Student: The target is ferrous iron transport protein A from Gammaproteobacteria: MIKAVFSLLPNILAKLSSSKNQTTIQNRQVKKLYNAELSRMYTIENVASNDPKMNDFLFTLGCFKGQQVTLISHLSGNYVIAVKDARYSIDADLAKAIILV

The starting minibinder is: PSEEEKERARELVRALLGYDKVYVVAQLRFGGKEHPVIVEIDARGMSEAQLVDKLIEAFRMIARFKPSANEELRLVEAVRAEQ

Predicted structure:
Amino acid sequence: MIKAVFSLLPNILAKLSSSKNQTTIQNRQVKKLYNAELSRMYTIENVASNDPKMNDFLFTLGCFKGQQVTLISHLSGNYVIAVKDARYSIDADLAKAIILV
Amino acid sequence: PSEEEKERARELVRALLGYDKVYVVAQLRFGGKEHPVIVEIDARGMSEAQLVDKLIEAFRMIARFKPSANEELRLVEAVRAEQ
């Protein structure tokens, strides 16, 4: 018991320092839908690809700045997303165009 | 959007009442590449009028971005897979 308590003290101090110094750890994680965690709700920062028609299509689905989106599942390059009470399946290229915050 | 499309949507909806999910399937062309897209409609609890509106909305969305031709009937056939 005492040894377990002493072993926890460094972790507690590291967590305090980490939370103060490592608030940007999430920057390494997901900024695009294709890399998103499943079933986690994100807010869309923007939609950006090199194809204006692709961008327009995603905007038509409701994928624009400030909208919430959830990645429901993905398999074999197909990404099922939920946005504005609707679900869509899109491919990896479209999923890479959706930038998250 | 033609009156023929609206009337076909109503006919198809009558066959789709009672299903939980309806799928509209399309291939859209961006940058010279085909991209498969599926629109899922949660039809559970929808009235006939609500489902007609949803199908027309999905069809209009797809039609704006397809290559010319010929996807209307095929889109509808795919929606009967869920039950």

Tutor: Every structure and binding effect here is a computed prediction, not a measurement.

Student: What do the binder edits Phe59Tyr and Asn70Leu do?

Tutor: They are predicted to strengthen binding, and this mutant becomes the parent. Neither position, in helices 2 and 3 respectively, steadily touches the target before or after. The pose shifts, but contacts don't explain the gain.

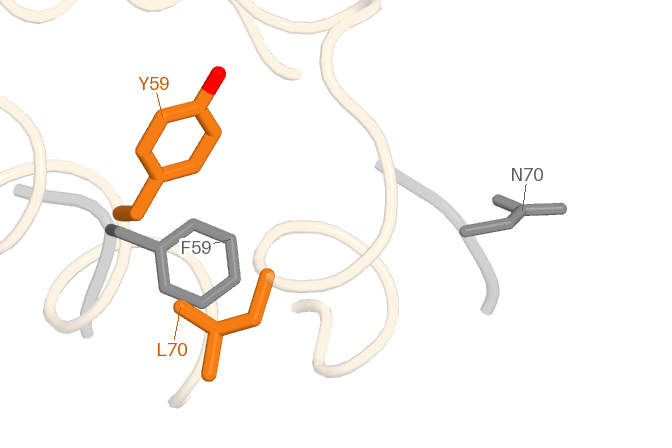
Phe59Tyr and Asn70Leu, with old side chains gray and new ones orange; target residues, blue in close-ups, are too distant to appear. The close-ups each come from a single predicted structure, whose polar contacts are dashed; the discussion ignores those that don't recur across predictions.

Student: And Val37Leu with Phe65Leu?

Tutor: That mutant is far inferior by the score, so the parent stays. In strand 2, Leu37 keeps valine's contact with target Phe57 and adds Tyr88. In helix 2, Leu65 still meets target Asp56 and Phe57. The pose shifts, suggesting that shape matters beyond simply being hydrophobic.

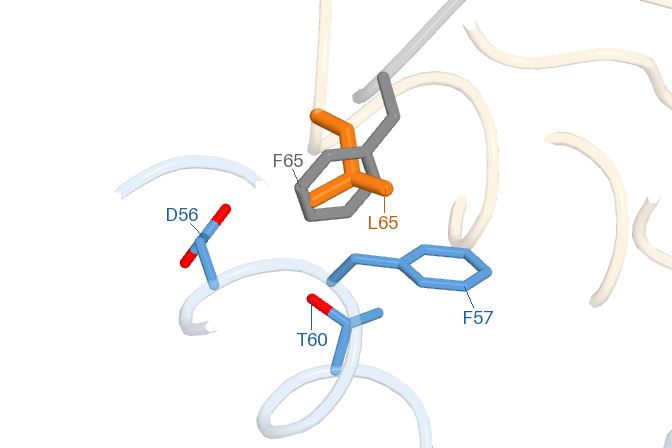
Phe65Leu beside target Asp56, Phe57 and Thr60, with the old binder overlaid on the new pose.

Student: What if Val37Gly accompanies Phe65Leu?

Tutor: Binding is predicted to weaken greatly, and the binder cannot be placed reliably. Both original side chains lie against target Phe57, so removing one and shrinking the other may leave that ring poorly covered.

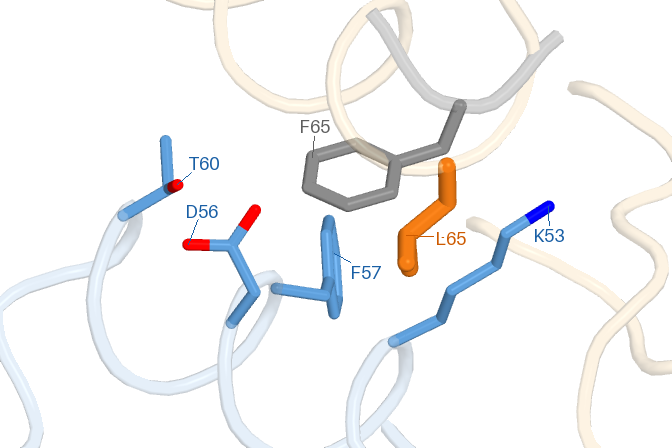
Phe65Leu, placed on the parent's pose, with target Lys53, Asp56, Phe57 and Thr60.

Student: How about Phe30Glu and Glu40Tyr?

Tutor: Predicted binding is about unchanged, and the parent is kept. Phe30, in strand 1, rests against target Lys53, Met54, Phe57 and Leu94, while Glu40, in strand 2, pairs its backbone with target Arg87. Neither replacement holds a steady contact. The mutant docks differently, so this doesn't show that the original interface tolerates them.

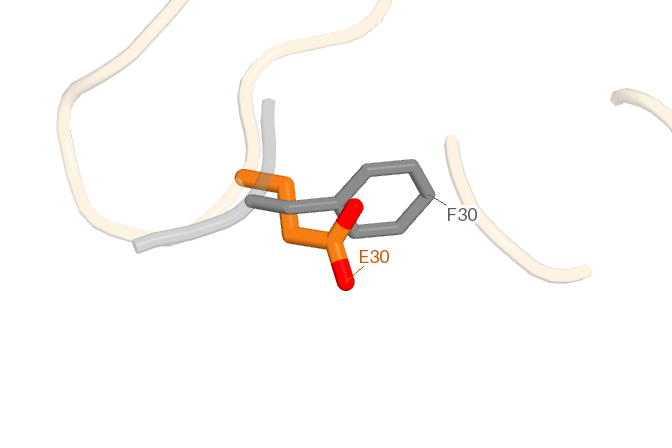
Phe30Glu, with the old binder overlaid on the new pose and no target residue nearby.

Student: What about Glu11Arg with Val76Ala?

Tutor: This pair is predicted to stabilize the complex and is carried into the new parent. These positions, in helices 1 and 3, have no lasting target contact in either form. The pose shifts and binder Met61 now reaches target Phe57, so the benefit may be indirect.

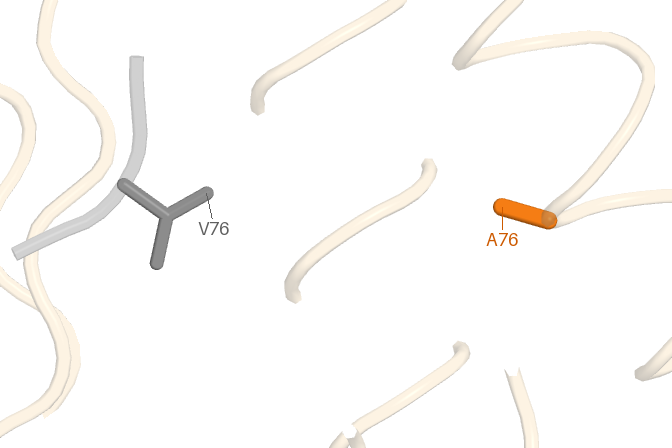
Val76Ala, with the old binder overlaid on the new pose and no target residue in range.

Student: And Ile38Thr plus Ser47Thr?

Tutor: The mutant is about level by the score and isn't adopted. In strand 2, Thr38 loses isoleucine's packing against target Ser89 but keeps the backbone hydrogen bond, which may be what matters more. Loop position 47 stays out of the interface.

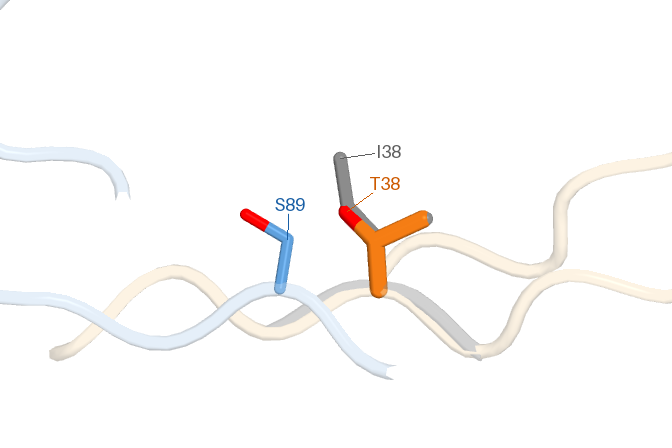
Ile38Thr beside target Ser89.

Student: What happens with Leu28Val and Arg64Thr?

Tutor: They are predicted to destabilize the complex severely. Strand 1 position 28 loses target Phe57, helix 2 position 64 loses its hydrogen bond to target Thr60, and binder Met61 also leaves Phe57. Both replacements may be too short to reach their partners.

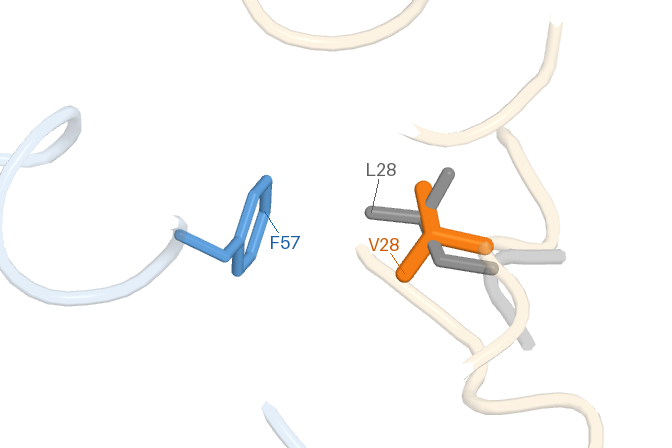
Leu28Val with target Phe57.

Student: How do Arg29Met and Glu40Asn fare?

Tutor: Predicted binding hardly changes, so the parent remains. Arg29, in strand 1, only grazes target Lys53, and methionine makes no steady contact. Asn40 preserves the packing and backbone bond with target Arg87, suggesting that the negative charge is dispensable.

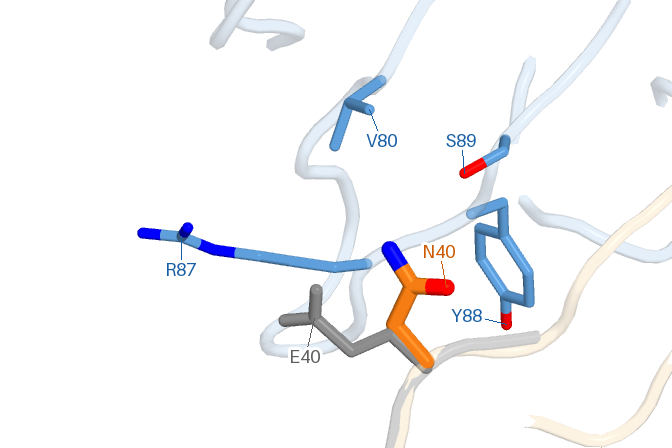
Glu40Asn with target Val80, Arg87, Tyr88 and Ser89, the old binder overlaid on the new pose.

Student: And Leu28Ala with Phe30Gly?

Tutor: By the score it is far inferior, and no trustworthy pose emerges. The parent's Leu28 and Phe30 both cover target Phe57, with Phe30 extending to Lys53, Met54 and Leu94. Alanine and glycine probably offer too little surface to bury that patch.

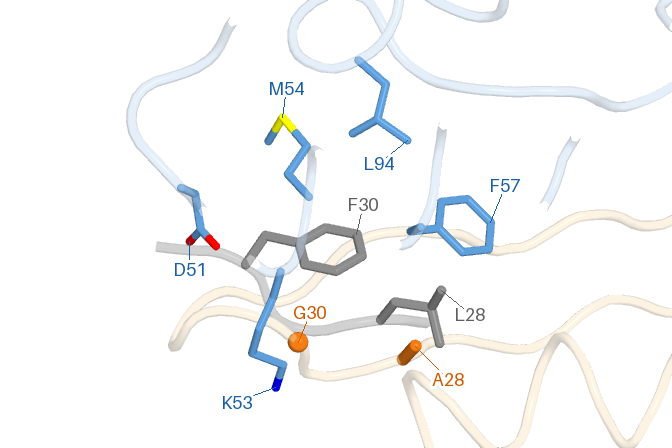
Phe30Gly and Leu28Ala on the parent's pose, with target Asp51, Lys53, Met54, Phe57 and Leu94.

Student: What do Pro36Phe and Ile38Gln do?

Tutor: They are predicted to weaken binding. In strand 2, Pro36 sits against target Asp91, whereas phenylalanine only brushes Ser89, Ile90 and Asp91. Gln38 retains the packing and backbone bond with target Ser89, but binder Met61 loses target Phe57. Looser packing is a plausible cause.

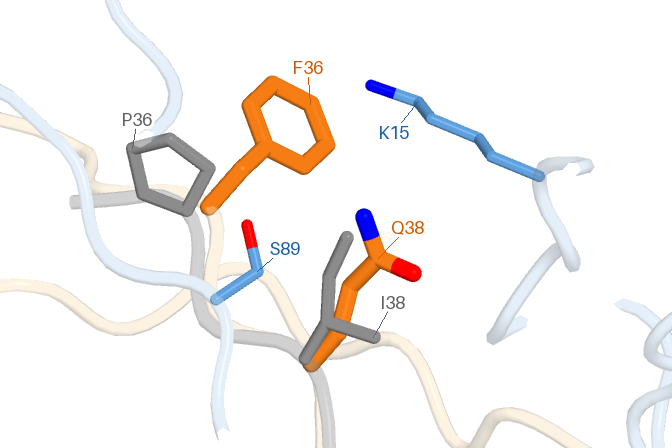
Ile38Gln and Pro36Phe with target Lys15 and Ser89, the old binder overlaid on the new pose.

Student: How about Phe30Val and Met61Ile?

Tutor: A large destabilization is predicted. Val30 keeps target Lys53 and Met54 but loses Phe57 and Leu94. In helix 2, Ile61 keeps target Thr60 and Leu61 but loses Phe57 and Tyr88. These branched side chains seem to lack reach, and a new salt bridge from binder Arg64 to target Asp56 doesn't compensate.

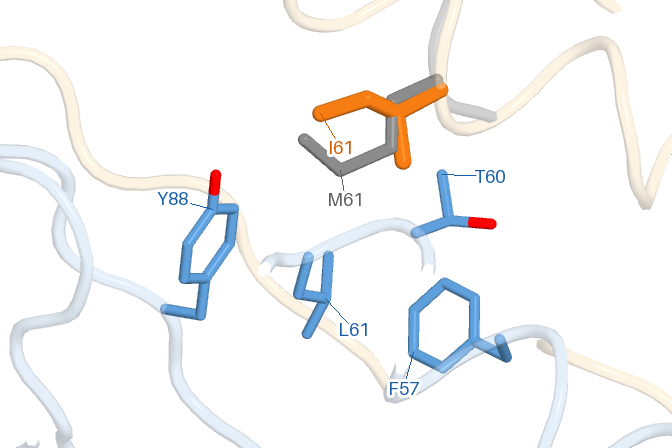
Met61Ile with target Phe57, Thr60, Leu61 and Tyr88, the old binder overlaid on the new pose.

Student: And Leu28Ile with His35Phe?

Tutor: That pair is predicted to weaken binding sharply, leaving the pose uncertain. The parent's His35, in strand 2, hydrogen-bonds to target Asp91 and lies against it, Asp93 and Leu94. Phenylalanine cannot make that bond, and Ile28 may fit target Phe57 less well than leucine. Their effects can't be separated.

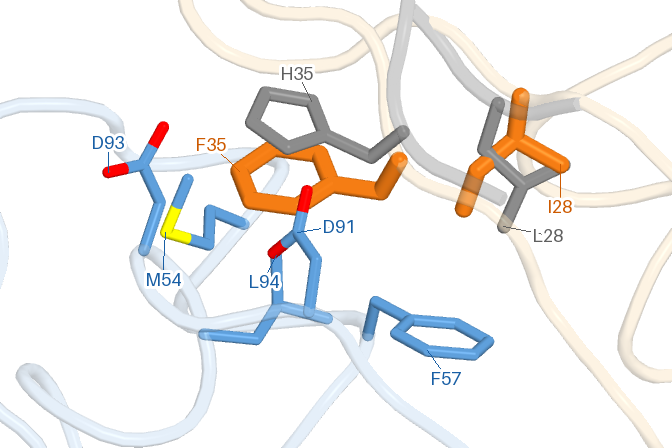
His35Phe and Leu28Ile on the parent's pose, with target Met54, Phe57, Asp91, Asp93 and Leu94.

Student: What comes of Gly31Arg and Phe65His?

Tutor: The mutant is greatly inferior by the score. Loop position 31 trades a backbone hydrogen bond to target Asp51 for a salt bridge. His65 keeps target Phe57, loses Asp56 and hydrogen-bonds to Thr60. As the pose shifts, binder Lys33 switches its salt bridge from target Asp93 to Asp91, and binder His35 leaves Asp91 for Phe57 and Ser89's backbone. The rearranged polar network apparently fits less well.

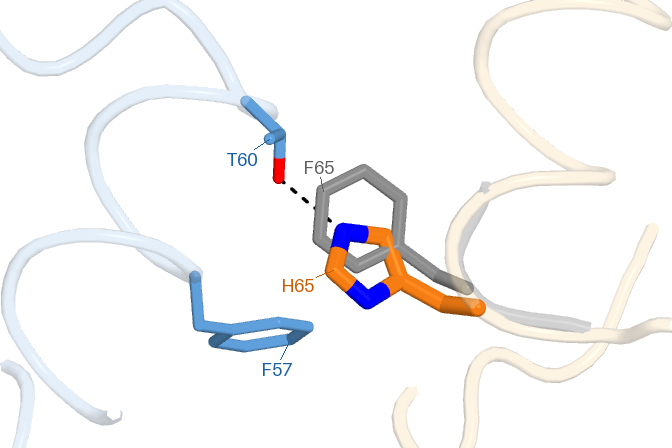
Phe65His with target Phe57 and Thr60, the old binder overlaid on the new pose.

Student: What about Glu40Arg and Arg64Lys?

Tutor: These are predicted to destabilize the complex strongly. The binder docks differently: Arg40 gives up target Arg87 and merely skims Ile2 and Lys3, while Lys64 loses the bond to target Thr60. Repulsion between Arg40 and target Arg87 may contribute, as may lysine's shorter reach.

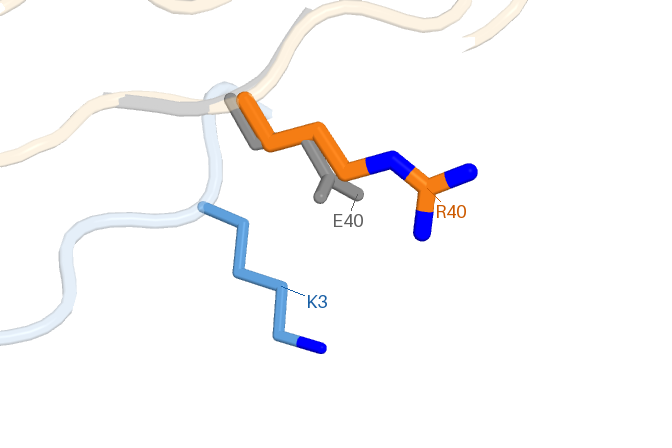
Glu40Arg with target Lys3, the old binder overlaid on the new pose.

Student: And Leu28Gln with Phe30Tyr?

Tutor: Much weaker binding is predicted, with no dependable placement. Both edits add polar groups where the parent covers the hydrophobic patch around target Phe57, and burying them without partners would probably be costly.

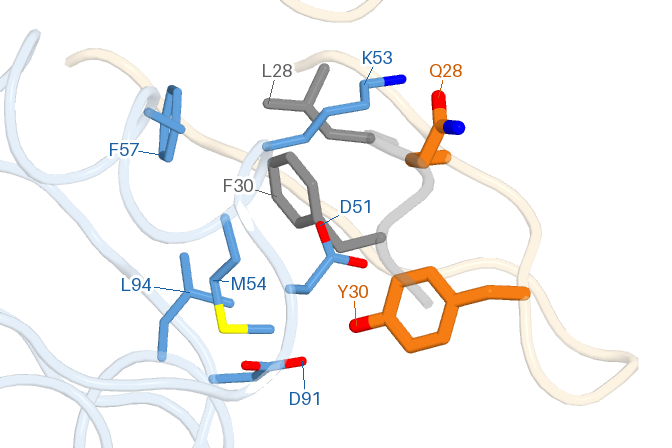
Phe30Tyr and Leu28Gln on the parent's pose, with target Asp51, Lys53, Met54, Phe57, Asp91 and Leu94.

Student: How does Phe30Tyr fare with Phe65Leu?

Tutor: It is far inferior by the score, and its pose is unresolved. Both parent rings touch target Phe57. The added hydroxyl may fit badly, but every mutant carrying Phe65Leu fares poorly, so tyrosine can't be singled out.

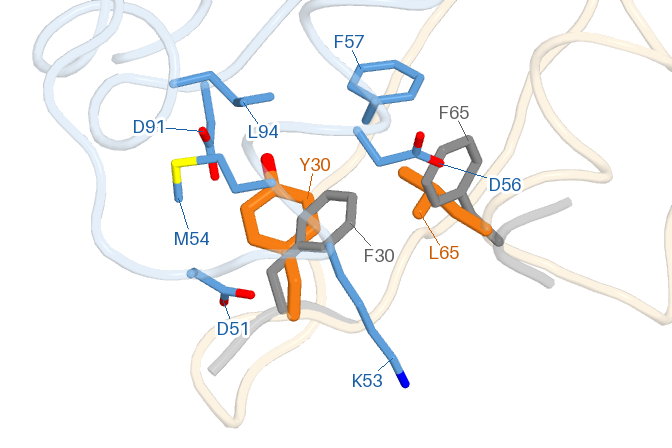
Phe30Tyr and Phe65Leu with target Asp51, Lys53, Met54, Asp56, Phe57, Asp91 and Leu94.

Student: Which design is best overall?

Tutor: The parent carrying Glu11Arg, Phe59Tyr, Asn70Leu and Val76Ala is far superior to the start by the score, with a confidently predicted interface: PSEEEKERARRLVRALLGYDKVYVVAQLRFGGKEHPVIVEIDARGMSEAQLVDKLIEAYRMIARFKPSALEELRLAEAVRAEQ

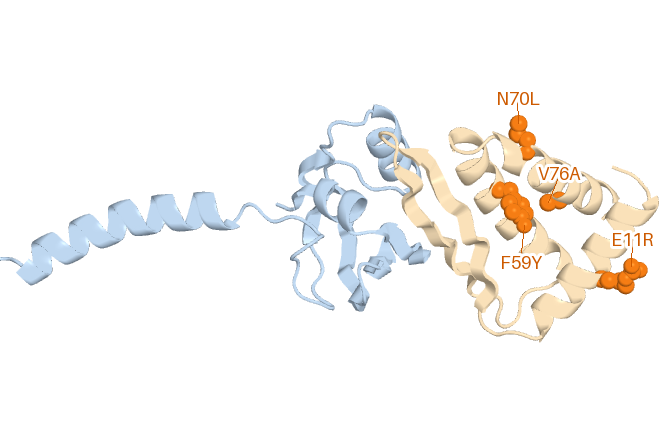
The final complex, with the target pale blue, the binder pale orange and side chains changed from the start as orange spheres.

Student: What does this target want from a binder?

Tutor: The predictions favor hydrophobic cover around target Phe57, supplied by the binder's aromatic Phe30 and Phe65, aliphatic Leu28 and Val37, and long, flexible Met61. Alongside, binder positions 38 and 40 pair their backbones with target Ser89 and Arg87 and accept some side-chain variation, while binder Pro36 and Val39 rest against target Asp91 and Tyr88. The favored polar links join binder Gly31, Lys33, His35 and Arg64 to target Asp51, Asp93, Asp91 and Thr60, respectively.

In this pose, the predictions argue against shrinking, reshaping or adding polarity to the hydrophobic cluster, disturbing those links, or putting positive charge at position 40, though paired edits leave individual blame uncertain. The predicted gains come from helix positions outside the interface, with the contacting residues left intact.